Client: My target is the N-terminal domain of an ATP synthase F1 delta/epsilon subunit from Candidatus Levybacteria: MNPDLNNQPLILLKIQTKEGVTFDDKVKAFTSFNEKGIFDVLPQHENFISVIKDKIIIHKASGEDQEIKIDNGVLKVYENEAHVFLGLTEPGKF

My starting antibody Fv: VH: EVQLLESGGGLVQPGGSLRLSCAASGFTFKYSVMSWVRQAPGKGLEWVSTIQYDGEEKYDAESVKGRFTISRDNSKNTLYLQMNSLRAEDTAVYYCAKVWGWYGPIPDSSFFDPWGQGTLVTVSS VL: QSALTQPRSVSGSPGQSVTISCTGTRSDVGDDNYVSWYQQHPGKAPKVIIYDDSNRPSGVPDRFSGSKSGNTASLTISGLQAEDEADYYCSALADNEILFGGGTKVTVL

Backbone model:
């Protein structure tokens, strides 16, 4: 058990593809890109939806970063949960 | 472990130049927004300059605009501050800091975490 | 002028609460901008203790809390301890500049 995590604000990040969930954990923050450029999502961030591209940089609670290359995805941040959907190709299927 | 280590401070005459460096480790520097913040002896904190992760956009405080240039070398994980035309009021401890926030069309949120330990610049005859 | 206004000093006894205000214009501190707070002990670098008005980073005790109402952000230190004696700065983004308040010295009596 890591005592440093007891007081650390975290946000749930769940990354889902057509093949299933590939990441599902609480993280310190994450960074991605949209048409406006780079942005960070931290715990208690405002609710929003964005198309994302290029990559996701996961800032783990341990302090270690994990980089995931993506093409395009949809990010939904709602009530301190971030859901990323990769591999979307057609409107209305979801 | 995230570390920021400033260097290049020292004593310089008014009108002189100095270049500060900040060596970064323990995080993905090339995707991080970085800033310099200074503190004159016995005074408060003053923002100096900010640079985007790729170096394409830079933002300077009015007090240093045209005299200081922030830059970065992402291949070396290093942030720089070139200081020209130095004045006595530029005397301060200069801190390097990593910036977190949301930079899109929604209201900006910016905070500094972590900070380096600082390097002292003294501008005196 | 977009300066952020803080009281010069506040004091309290151990175990009590102190509150530090940070007042700006609506465009500097209002609903659209987030405030962060920094603690600085003598001779040390600043350390973030509150971000996005009310969030605590890892390692910051829950006796530190932040809030915002109108154009005023507030940092409250409850259960005041000797190690809380330090300078405290608020910060916010205004247009094209990052602003700091003038700093507040907290004294523990």

Where do they meet?

Consultant: Every structure and binding effect here is a computed prediction rather than a measurement. The site spans target strands carrying F33, I38, F39, D40 and I57, plus the L42–E46 loop. Heavy-chain CDRs cover the strands, while the light chain meets the loop. Numbering runs sequentially along each chain.

Client: Suppose heavy-chain W100->N and light-chain N55->S were present. Would binding be poorer?

Consultant: Yes, far poorer, by prediction. Heavy-chain W100 rests against target L42 and H59; light-chain N55 touches target Q44 and hydrogen-bonds to P43's backbone. With the smaller residues, no reliable pose emerges. Either replacement could be responsible.

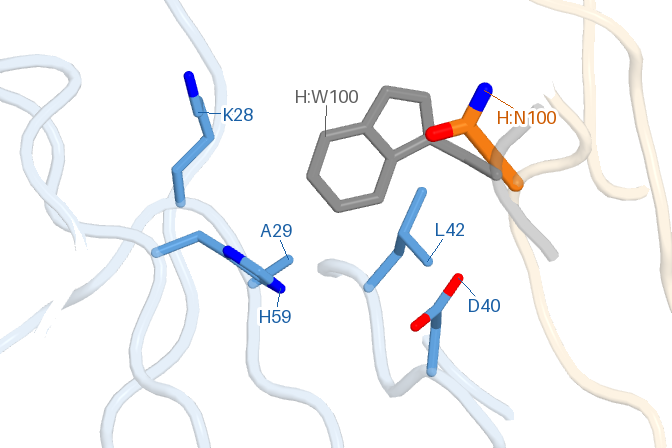
Heavy-chain W100->N near target D40, L42 and H59, with the old side chain gray, the new orange and target residues blue. The close-ups each come from a single predicted structure, whose polar contacts are dashed; the description keeps to bonds found in a majority of the models.

Client: Before I order heavy-chain Y53->I, does it hurt binding?

Consultant: Yes, predicted binding suffers. Isoleucine still touches target F33 and I38, but the pose shifts and heavy-chain T28 loses its backbone hydrogen bond to target D65. Tyrosine's flat ring probably seats CDR-H2 better.

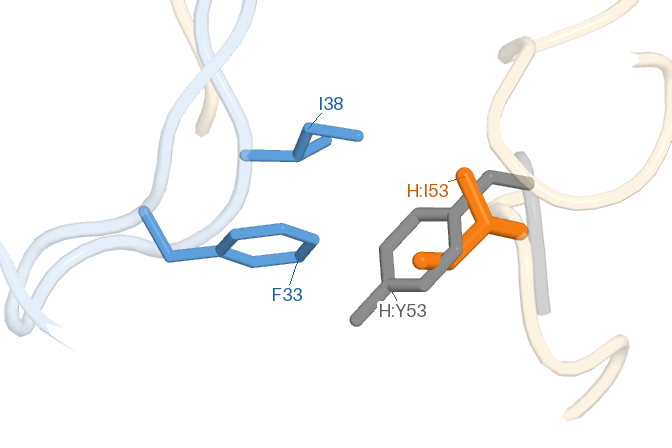
Heavy-chain Y53->I beside target F33 and I38.

Client: Does binding survive heavy-chain G101->I intact?

Consultant: Yes, it is predicted to stay about level. This CDR-H3 position still bonds to target D40 through its backbone, now also to D40's own backbone, and heavy-chain Y103 gains contacts with target K36 and G37. These bring no clear benefit, so the starting design remains the current lead.

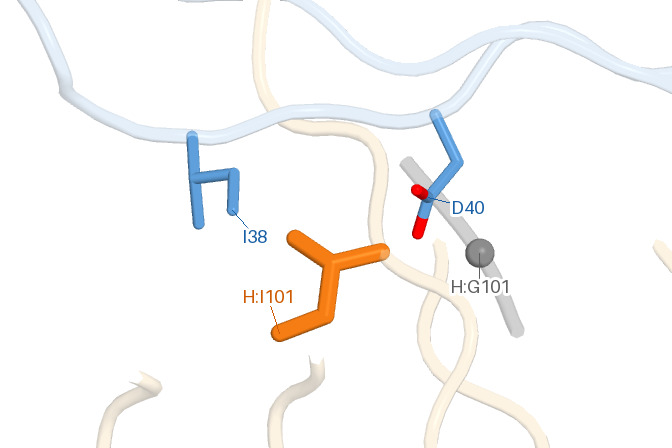
Heavy-chain G101->I near target I38 and D40.

Client: Would light-chain Y51->E make a poorer binder?

Consultant: Yes, a far poorer one in the model. This framework tyrosine lies against target L42, and glutamate leaves no dependable pose. A charge probably suits that greasy surface badly.

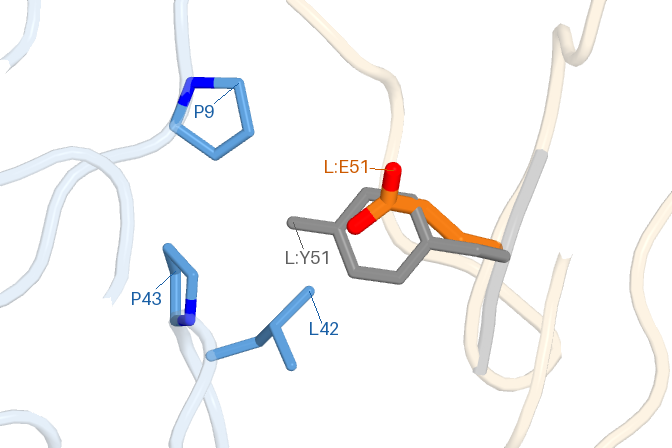
Light-chain Y51->E, overlaid on the earlier pose, near target L42 and P43.

Client: Does heavy-chain P105->I hurt?

Consultant: No, it is predicted to be essentially neutral. The position trades target K36 for F48, and heavy-chain P107 picks up target E46. The exchange seems to balance, and the current lead stands.

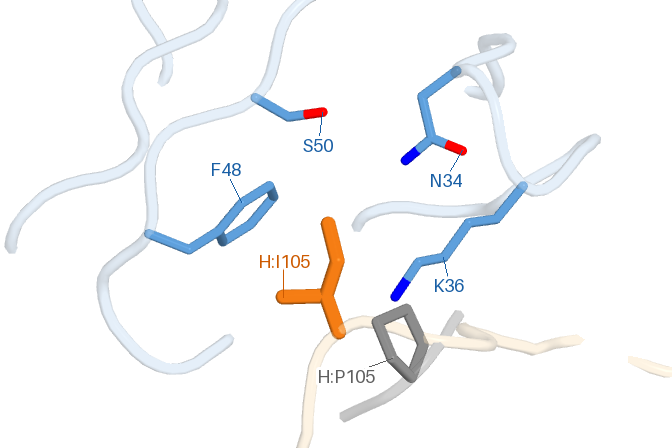
Heavy-chain P105->I near target K36 and F48.

Client: Does binding survive heavy-chain F111->V?

Consultant: Yes, and it is predicted to improve. Phenylalanine touches target L42, whereas valine makes no consistent contact here, but light-chain Y51 gains a hydrogen bond to target P43's backbone. Less bulk in CDR-H3 may let that tyrosine settle. This candidate becomes the current lead.

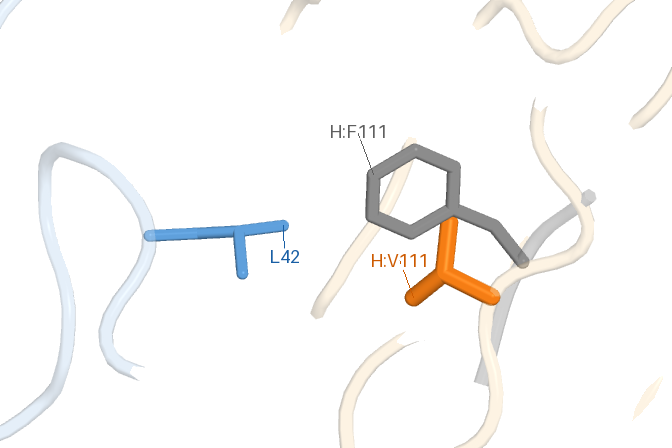
Heavy-chain F111->V beside target L42.

Client: Suppose we add heavy-chain Q52->L. Is binding poorer?

Consultant: Yes, predicted binding is far poorer. This CDR-H2 glutamine only grazes target I38, yet leucine yields no credible pose. Contacts don't explain it; glutamine may support the loop's shape.

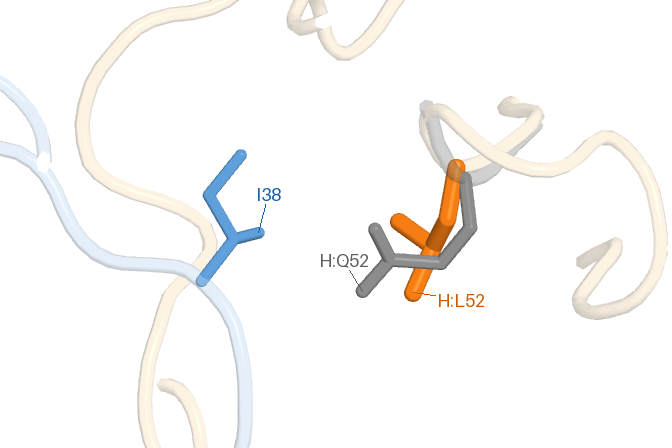
Heavy-chain Q52->L, overlaid on the earlier pose, near target I38.

Client: Before I order heavy-chain I106->G, does it hurt?

Consultant: No, it is predicted to help, and joins the current lead. Either residue merely brushes target E46, so the contacts offer no explanation. Glycine may let CDR-H3 bend more comfortably.

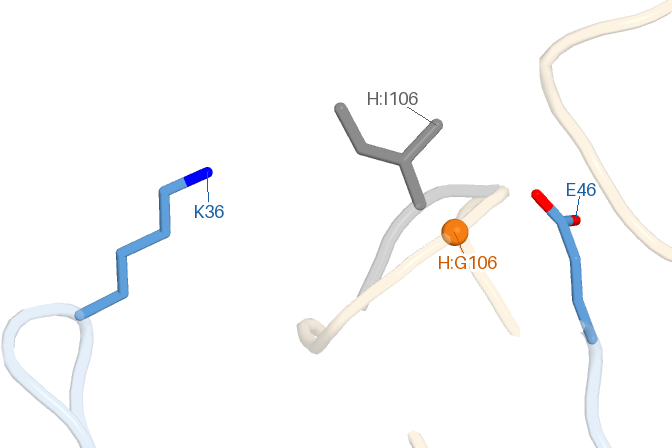
Heavy-chain I106->G near target K36 and E46.

Client: Does binding come through light-chain Y51->F intact?

Consultant: No, it weakens sharply in the prediction. Phenylalanine keeps target L42 but lacks the hydroxyl to bond with P43's backbone. The pose shifts, and heavy-chain Y31 gains contact with target E67. That hydroxyl appears to hold the binder in position.

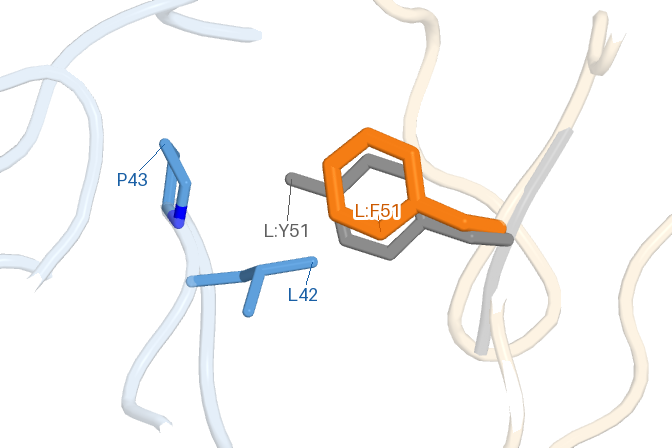
Light-chain Y51->F beside target L42 and P43.

Client: Would heavy-chain G101->L give a poorer binder?

Consultant: No, a better one, by prediction, and we keep it. Its backbone holds target D40, now also backbone to backbone. Heavy-chain W102 settles against target F39, H45 and F48, while heavy-chain P105 leaves F39 and F48. Leucine may favor a loop shape that presents tryptophan to this aromatic patch. Isoleucine's neutral result could reflect its branching near the backbone, or the earlier background.

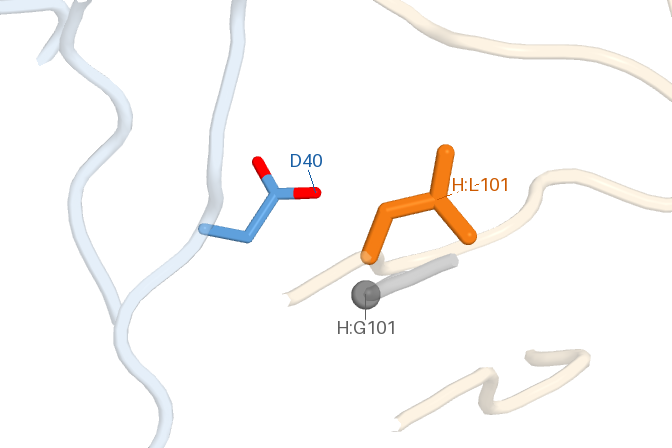
Heavy-chain G101->L beside target D40.

Client: Would ordering heavy-chain Y31->H cost me binding?

Consultant: Yes, predicted binding suffers badly. This CDR-H1 tyrosine now lies against target F33, K55, I57 and E67, hydrogen-bonding to E67. Histidine keeps that bond and I57, but loses the other packing, and heavy-chain P105 regaining target F48 doesn't compensate. The larger ring's coverage seems to matter.

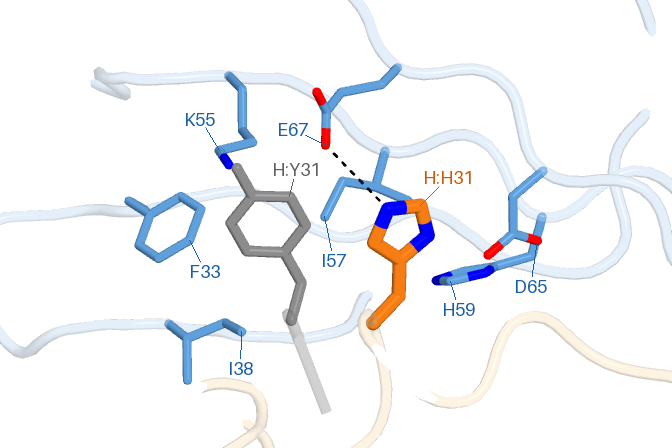
Heavy-chain Y31->H near target F33, K55, I57 and E67.

Client: Does binding survive heavy-chain Y31->V?

Consultant: No, it is expected to weaken greatly, with no trustworthy pose. Valine is hydrophobic but probably too short to span target F33, K55 and I57, and it has no hydroxyl for E67.

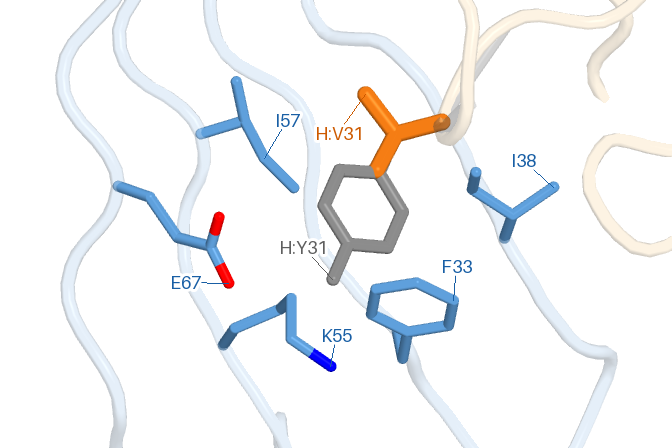
Heavy-chain Y31->V, overlaid on the earlier pose, near target F33, K55 and I57.

Client: Suppose heavy-chain L101->G and V111->F were present together. Poorer?

Consultant: Yes, poorer in the model, so leucine and valine stay. Either residue at 101 bonds to target D40, and either at 111 now touches target L42, so these contacts don't explain the drop. It agrees with the earlier separate gains, without showing which reversal costs more.

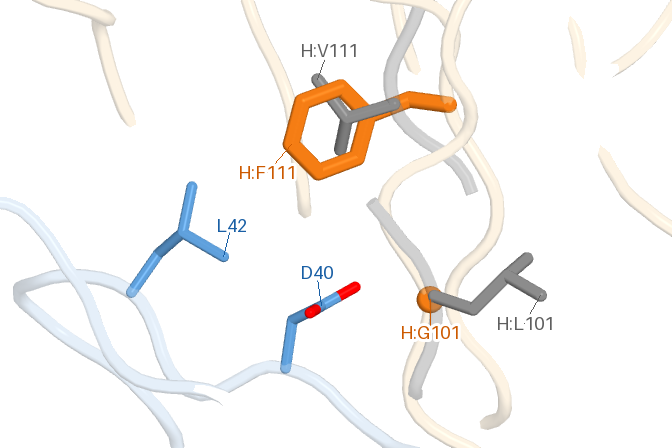
Heavy-chain L101->G and V111->F near target D40 and L42.

Client: Before I order light-chain Y51->S, does it hurt?

Consultant: Yes, predicted binding suffers heavily. Serine loses both target L42 and the bond to P43's backbone. It has a hydroxyl, but apparently needs the ring's reach to deliver it.

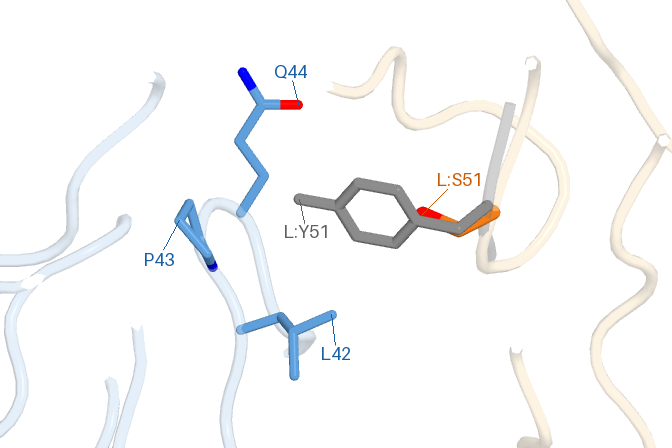
Light-chain Y51->S near target L42, P43 and Q44.

Client: Does binding survive heavy-chain P107->G with light-chain S58->L?

Consultant: Yes, and the prediction improves, making this candidate the current lead. In CDR-L2, serine only skims target N7 and P9, whereas leucine packs against P9. Heavy-chain 107 still just grazes target E46, but heavy-chain W102 now packs against and hydrogen-bonds to E46, which also bonds to heavy-chain G106's backbone. Loop flexibility and hydrophobic contact could both contribute; neither replacement is isolated.

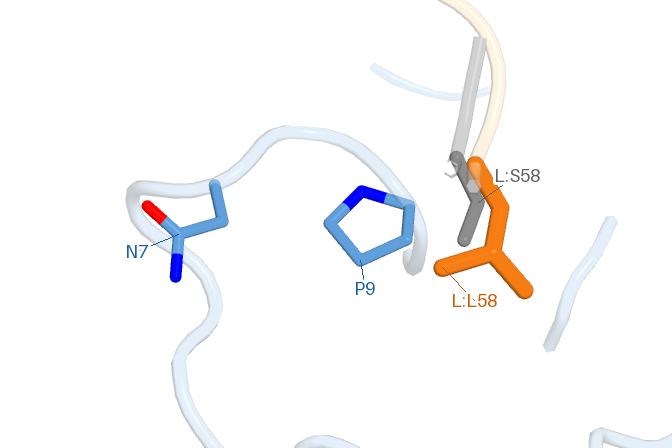
Light-chain S58->L near target N7 and P9.

Client: Would light-chain Y51->G leave a poorer binder?

Consultant: Yes, far poorer, as modelled. Glycine loses target L42 and P43. Light-chain N55 takes up a bond to P43's backbone, but that apparently cannot replace tyrosine's combined packing and bonding.

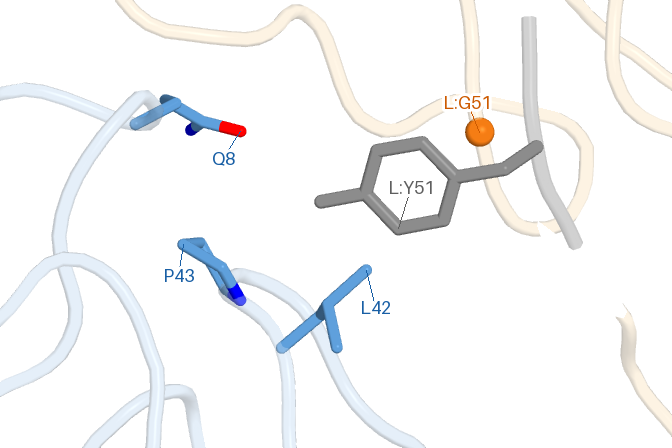
Light-chain Y51->G near target L42 and P43.

Client: If I order heavy-chain W100->P, does binding suffer?

Consultant: Yes, severely, by prediction. Tryptophan spans target A29, D40, L42 and H59; proline keeps only D40 and L42. It probably covers too little surface, and may also constrain CDR-H3.

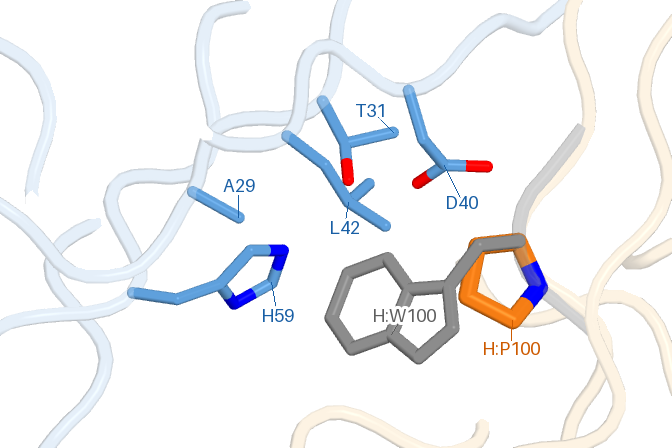
Heavy-chain W100->P near target A29, D40, L42 and H59.

Client: Does binding survive light-chain Y51->L intact?

Consultant: No, computed binding falls steeply. Like phenylalanine, leucine keeps target L42 but cannot bond to P43's backbone. Hydrophobic contact alone seems insufficient.

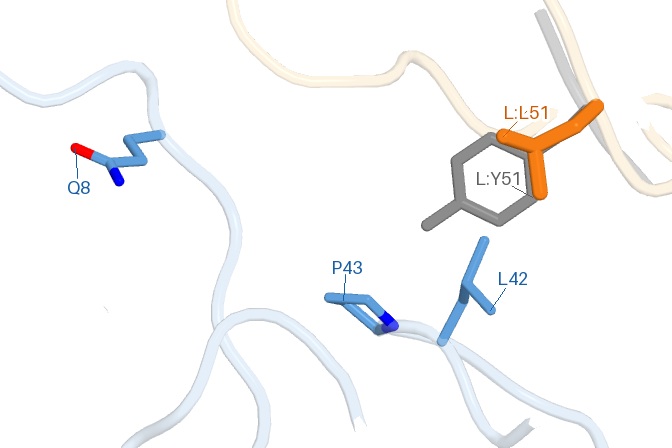
Light-chain Y51->L near target L42 and P43.

Client: Which candidate is best overall?

Consultant: The one carrying heavy-chain G101->L, I106->G, P107->G and F111->V, plus light-chain S58->L. It is predicted to bind far better than the start, with a confidently modelled interface.

Its sequences: VH: EVQLLESGGGLVQPGGSLRLSCAASGFTFKYSVMSWVRQAPGKGLEWVSTIQYDGEEKYDAESVKGRFTISRDNSKNTLYLQMNSLRAEDTAVYYCAKVWLWYGPGGDSSVFDPWGQGTLVTVSS VL: QSALTQPRSVSGSPGQSVTISCTGTRSDVGDDNYVSWYQQHPGKAPKVIIYDDSNRPLGVPDRFSGSKSGNTASLTISGLQAEDEADYYCSALADNEILFGGGTKVTVL

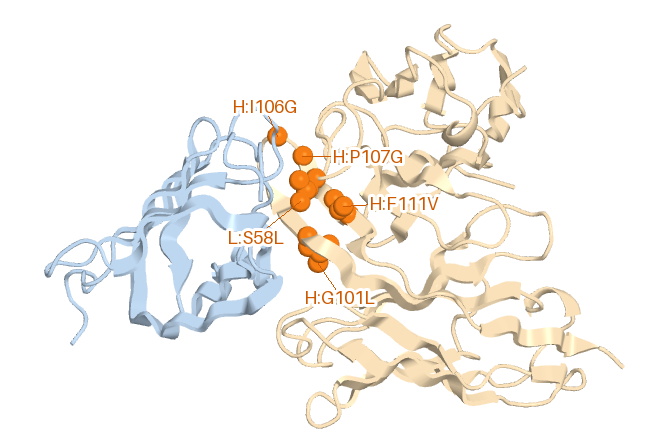
The whole final complex, target pale blue and binder pale orange, with side chains that differ from the start as orange spheres.

Client: What does this target want from a binder?

Consultant: The predictions favor large aromatics on its hydrophobic surfaces: heavy-chain Y31 across target F33, K55 and I57, heavy-chain Y53 on target F33 and I38, and heavy-chain W100 from target A29 to L42 and H59. Light-chain 51 calls for tyrosine, with its ring on target L42 and its hydroxyl at P43's backbone.

In heavy-chain CDR-H3, they favor leucine at 101, whose backbone holds target D40, with W102 on the patch around target F39 and F48. Compact residues suit its other side: valine at 111 and glycine at 106. Heavy-chain G107 and light-chain L58, which covers target P9, are supported only as a pair. Polar partners complete the modelled interface: heavy-chain T28 for target D65, light-chain N55 for target Q44, and light-chain Y34 for target E46.

The predictions argue against shrinking the aromatics at heavy-chain 31, 53 and 100, replacing light-chain Y51 even with phenylalanine, or putting leucine at heavy-chain 52, however little its glutamine touches the target.